Interviewer: The target is a flavodoxin domain-containing protein, with this sequence: MKLWIIYKEGLGFSKLIAEMLQDRLDDYIDVSVGNAKKIDPSFLVEEKFDYLFIGDNINKTIPSVEIQNWLLRFGEISKKKNLIIKAISSYYITLADNQVETSWIEFLQDKVNAEIIYPPILCLKFNLAELVLEDGALELVKEYTNDFIDFLINDVKKKAKNKKLEL

The starting minibinder is: MKLSKKNEEAVEEQKESLKKLGKISELRVEFIFDTFRESVETGIAKSLEDGLKKLERRLKRAAKDPSENVAKSIETAVERIREAS

Computed backbone of the complex, before any changes:
């Protein structure tokens, strides 16, 4: 099974979060990490992969223009190639106390051909005055990653059971 | 399995040494070592040596400077943990 993490550079921590996710998840699944500016959606659609993580910088209820455009292109190409990924999730770094989940989930459902939108979305706050993530960010990443690992393990068990039943 | 007291002391010493090296984010050093310890203790790593190989790989990936000197410093740190076991 294969996971891609695609992130947008922004507040200086987006790559770090993607790599921290990779550092823990790669015990359970094959993980690749890419910058949205450097990884074209067509490349990913030609890769055989199962799960997508999107990292963004969101200050309001909508994703950045760069990530919107990336996902629109990904959705168009994947639909033409009949690629349906198993799940998509996201994280975002924000300056504000955002209520993002509804509009972001609706955007993903509309634009991405996935079986599951994995909630919750990982929200990390950036402290502009100190130029760091707010206290507790490491713990949030760890807790979120553990929950996502449990999701992956359950998906693997479900698939193994389904294959056994088909025999 | 649980890490021995000698292993835990070596892990802590080398973690602090790698933070002082200044080539890897301190936040990421903490996360990588937490992942290593958990992976060995829960049996996700198949052996201590498997856990140490992953620890070394992740530390090298995290380094801002891919120079041979930085790679050797990471290798030395991991070897000191291995020797404590």

Designer: All structures and outcomes here are computed predictions, not experimental measurements.

Interviewer: The first trial is R28K, in the binder's helix 2. How does it fare?

Designer: It ranks worse, so the parent sequence stays. Binder Arg28 lies against target Leu16 and Glu19 and forms salt bridges with Glu19 and Asp23. Lysine keeps the charge but may not span those acids as arginine's broad guanidinium group does. The variant has no reliably predicted placement, so that is an inference.

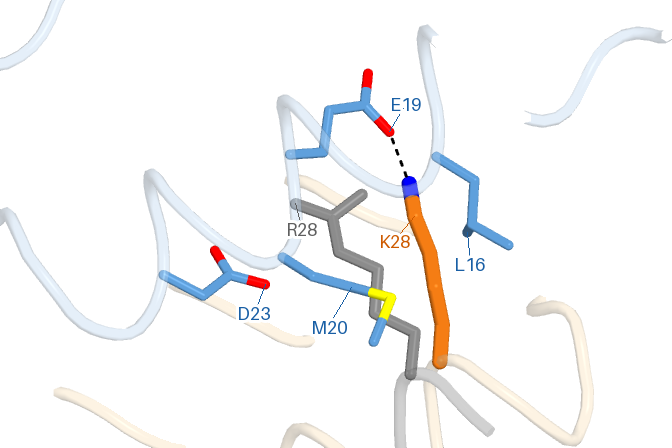
R28K beside target Leu16, Glu19, Met20 and Asp23, with the old side chain gray, the new one orange and target residues blue. In every panel, a dashed line is a polar contact in that particular model; the text goes by what most predictions agree on, which may be fewer bonds.

Interviewer: What about I32T, a turn along the same helix?

Designer: The ranking is essentially unchanged, and the edit is dropped. Binder Ile32 rests against target Asp23, which the smaller threonine hardly reaches. Elsewhere, binder Asp34 gains a salt bridge with target Lys142. Either the changes offset each other or neither matters much.

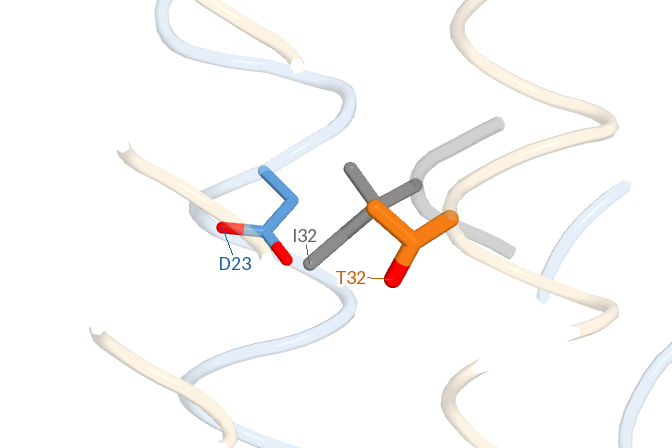
I32T shown with target Asp23.

Interviewer: And D34E, also in helix 2?

Designer: Predicted binding is about the same, so the binder keeps Asp34. Aspartate only grazes target Lys142, whereas the longer glutamate lies against it and forms a salt bridge. Binder Glu38 pairs with that lysine too, but the added contacts bring no evident benefit.

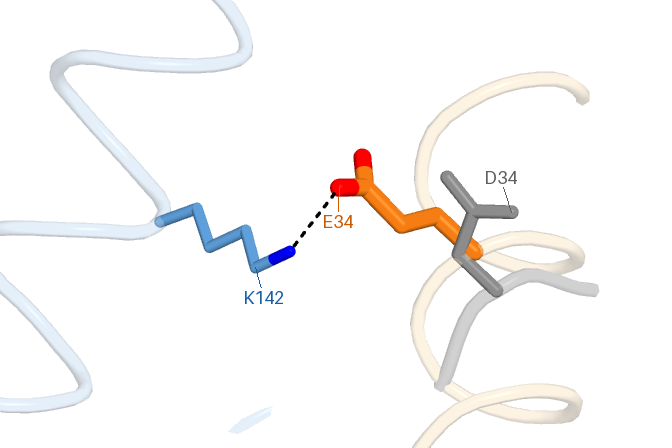
D34E shown with target Lys142.

Interviewer: In helix 3, what does K54D do?

Designer: The calculation disfavors it. Binder Lys54 forms a salt bridge with target Asp27, and the variant cannot be placed with confidence. Reversing the charge probably turns attraction into repulsion, and the edit is left behind.

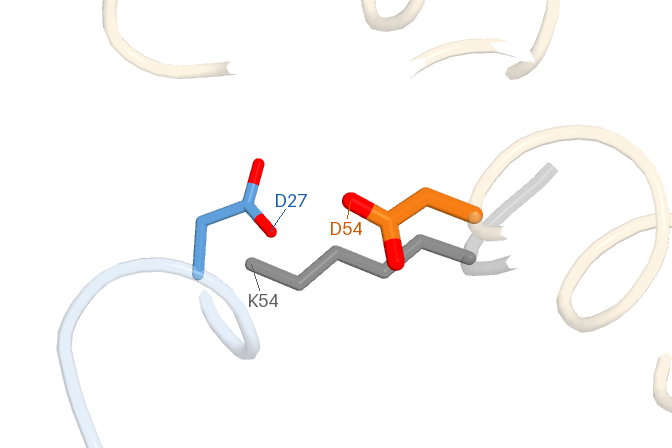
K54D shown with target Asp27.

Interviewer: How does D34K fare in helix 2?

Designer: Predicted binding is far weaker, and the parent sequence stands. No dependable complex emerges, but binder Asp34 sits at the edge of contact with target Lys142, so a lysine here may be repelled. That fits glutamate being tolerated.

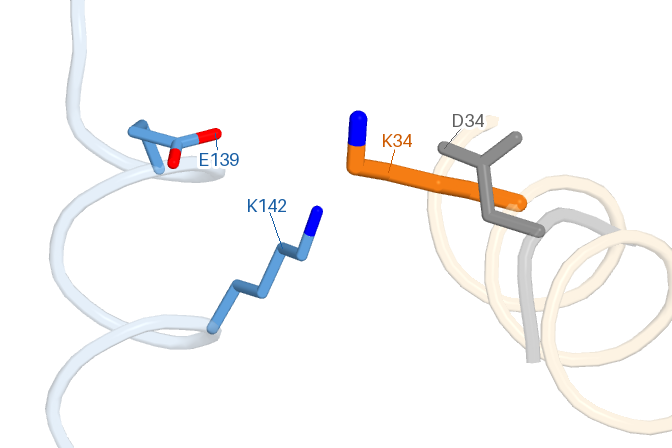
D34K shown with target Glu139 and Lys142.

Interviewer: What happens with R58Q, in helix 3?

Designer: It ranks far worse and is discarded. Binder Arg58 rests on target Asp23, hydrogen-bonds to its backbone, and forms salt bridges with target Asp26 and Asp27. The variant's arrangement is uncertain, but a shorter, neutral glutamine cannot supply those charge pairs, which likely explains the drop.

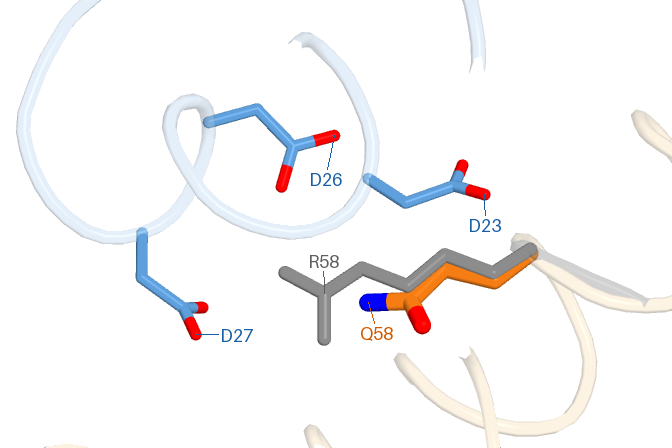
R58Q overlaid on the parent sequence's modelled placement, with target Asp23, Asp26 and Asp27.

Interviewer: And K54R, in the same helix?

Designer: Predicted binding is stronger, and this becomes the parent sequence. Binder Arg54 keeps the salt bridge to target Asp27, while binder Ser39 gains a hydrogen bond to the same residue. The guanidinium group may offer the carboxylate better geometry than lysine's amine does.

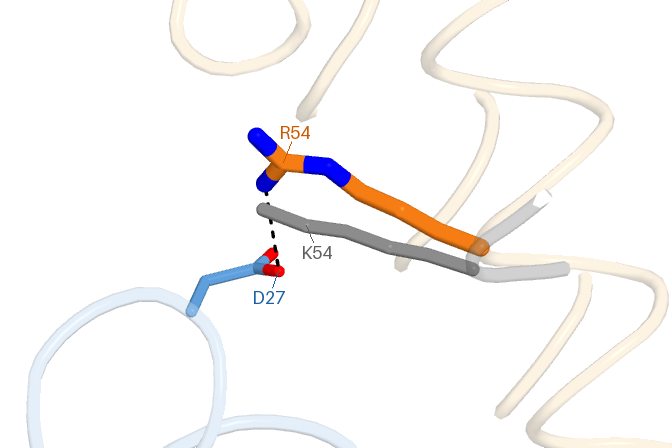
K54R shown with target Asp27.

Interviewer: Farther along helix 3, what comes of R61K?

Designer: It ranks worse, so arginine stays. Binder Arg61 lies against target Gln22 and pairs with target Asp23 and Asp26. Lysine makes only a hydrogen bond to Gln22, and the bond from binder Ser39 to target Asp27 disappears. Positive charge alone seems insufficient here.

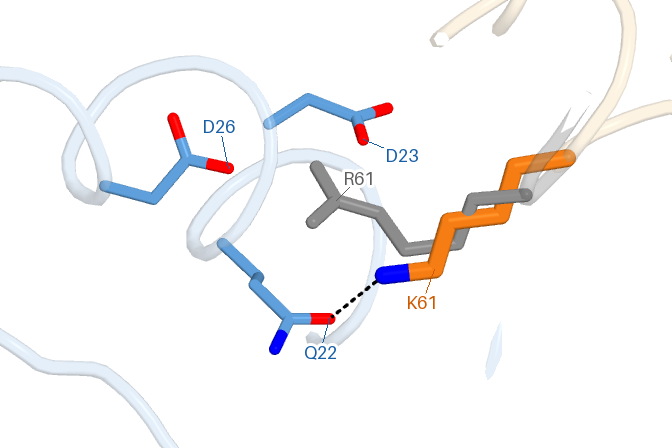
R61K shown with target Gln22, Asp23 and Asp26.

Interviewer: How does R54S compare with the parent sequence?

Designer: It is disfavored, and the binder retains Arg54. Serine scarcely reaches target Asp27, so the salt bridge goes, and binder Ser39 and Ile44 lose their contacts with that residue. Binder Arg57 picks up a salt bridge to it and binder Thr35 settles against target Arg24, apparently without compensating. Position 54 seems to prefer a long, positive side chain.

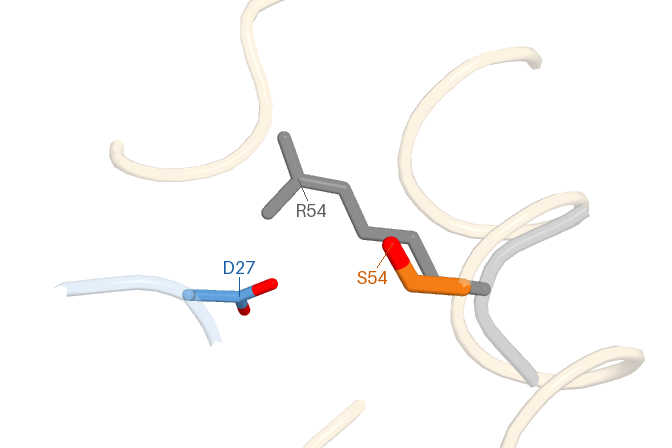
R54S shown with target Asp27.

Interviewer: Back in helix 2, what about F31L?

Designer: That ranks far better and joins K54R in the parent sequence. Binder Phe31 nestles among target Met20, Arg24, Leu138, Val141 and Lys142, and leucine keeps all of these except Val141. The contacts alone don't explain the gain. Perhaps a smaller, more flexible hydrophobic group fits more easily between these target helices than a rigid ring.

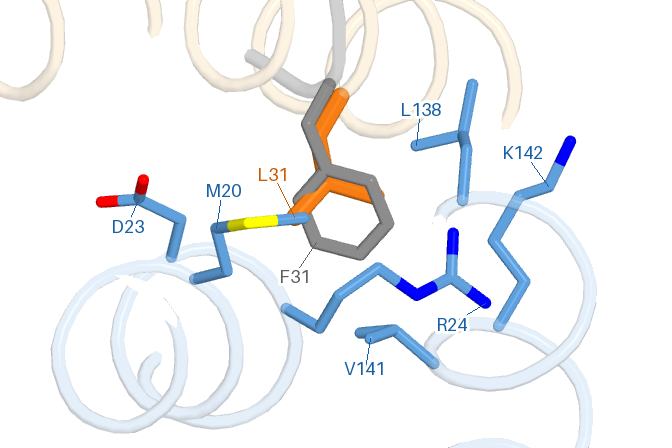
F31L shown with target Met20, Asp23, Arg24, Leu138, Val141 and Lys142.

Interviewer: What does I44K do, in the loop between helices 2 and 3?

Designer: The calculation favors it, and it is carried forward. Like isoleucine, binder Lys44 lies against target Asp27 and Tyr28, but it adds a hydrogen bond to the Asp27 backbone. A hydrocarbon stem with a positive tip plausibly suits this acidic loop. Binder Ser25 also meets target Leu16, and binder Arg28 meets target Met20, so the benefit may not be purely local.

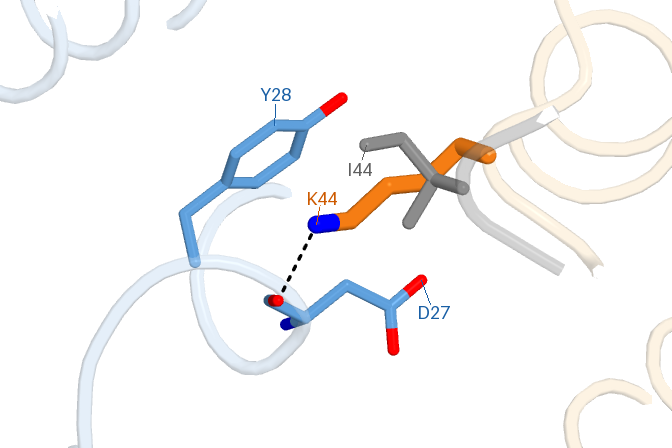
I44K shown with target Asp27 and Tyr28.

Interviewer: And R58F, in helix 3?

Designer: Predicted binding is much weaker, so the edit is dropped. Phenylalanine merely rests against target Asp27, giving up arginine's salt bridges and backbone hydrogen bond. Binder Ser25, Leu27 and Arg28 also lose contact with target Leu16, Leu138 and Met20, respectively. As with glutamine, an uncharged residue seems poorly matched to this acidic patch.

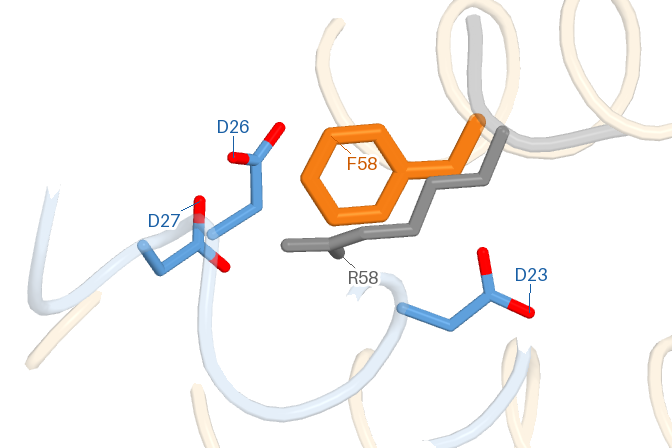
R58F shown with target Asp23, Asp26 and Asp27.

Interviewer: A turn away, how does R61F fare?

Designer: It is strongly disfavored and is not kept. The prediction gives no trustworthy arrangement, but a nonpolar ring cannot replace the salt bridges from binder Arg61 to target Asp23 and Asp26. Lysine at least keeps the charge, which may be why its penalty is milder.

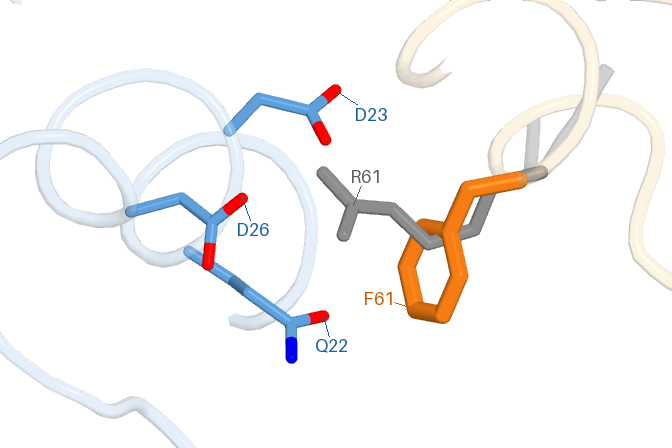
R61F shown with target Gln22, Asp23 and Asp26.

Interviewer: What is the result for T35Q, in helix 2?

Designer: It ranks far worse, so threonine remains. Binder Thr35 hydrogen-bonds to target Arg24. Glutamine keeps such a bond, lies against that arginine, and adds bonds to its backbone and to target Asp27. However, binder Arg28 loses contact with target Met20, binder Glu38 loses its salt bridge to target Lys142, and binder Arg54 no longer sits snugly against Asp27. The longer side chain may gain local bonds at the expense of the wider fit.

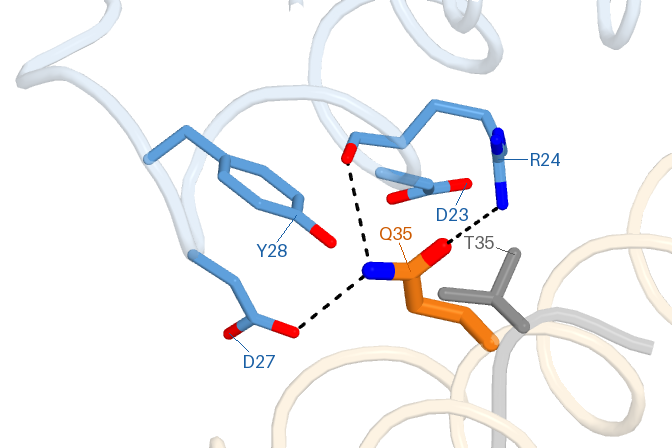
T35Q shown with target Asp23, Arg24, Asp27 and Tyr28.

Interviewer: And R28G, in the same helix?

Designer: Predicted binding is far weaker, and the parent sequence is unchanged. Glycine removes the side chain that touches target Leu16 and Met20 and pairs with target Glu19 and Asp23. It may also loosen the binder's helix, though where this variant would sit is unresolved.

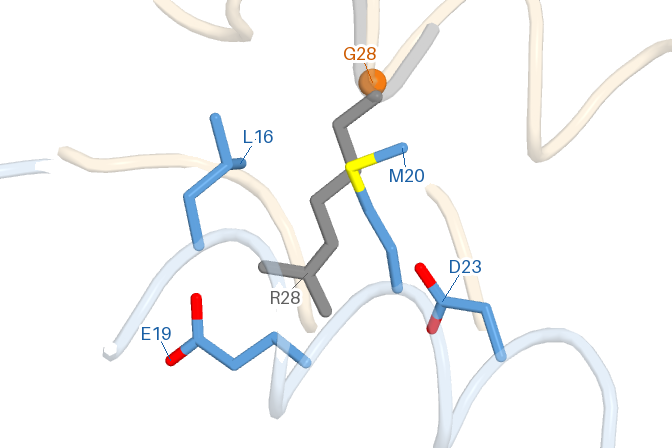
R28G overlaid on the parent sequence's modelled placement, with target Leu16, Glu19, Met20 and Asp23.

Interviewer: Which design ranks best overall?

Designer: F31L/I44K/K54R, which ranks far better than the start and has a confidently predicted interface. Its sequence is: MKLSKKNEEAVEEQKESLKKLGKISELRVELIFDTFRESVETGKAKSLEDGLKRLERRLKRAAKDPSENVAKSIETAVERIREAS

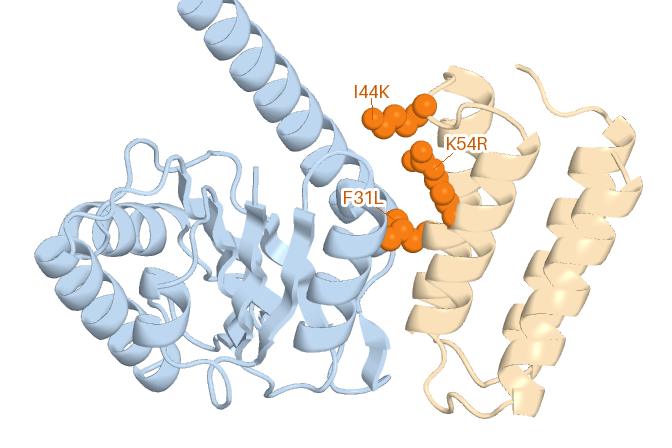
The whole final complex, with the target pale blue, the binder pale orange and the F31L/I44K/K54R side chains as orange spheres.

Interviewer: What does this target want from a binder?

Designer: The predictions favor positive side chains along the target's acidic stripe of Glu19, Asp23, Asp26 and Asp27. Arginine is preferred to lysine at binder positions 28, 54 and 61, and to glutamine or phenylalanine at 58. In the binder's loop, Lys44 is favored beside target Asp27 and Tyr28.

Next to that stripe, target Met20 and Leu138 meet binder Leu27 and Leu31, with leucine much preferred to phenylalanine at 31. Binder position 35 does better with compact threonine than with glutamine, 32 tolerates isoleucine or threonine, and 34 accepts either acid.

The predictions argue against removing those arginines, placing like charges opposite target Asp27 or Lys142, and adding local hydrogen bonds at the cost of surrounding contacts.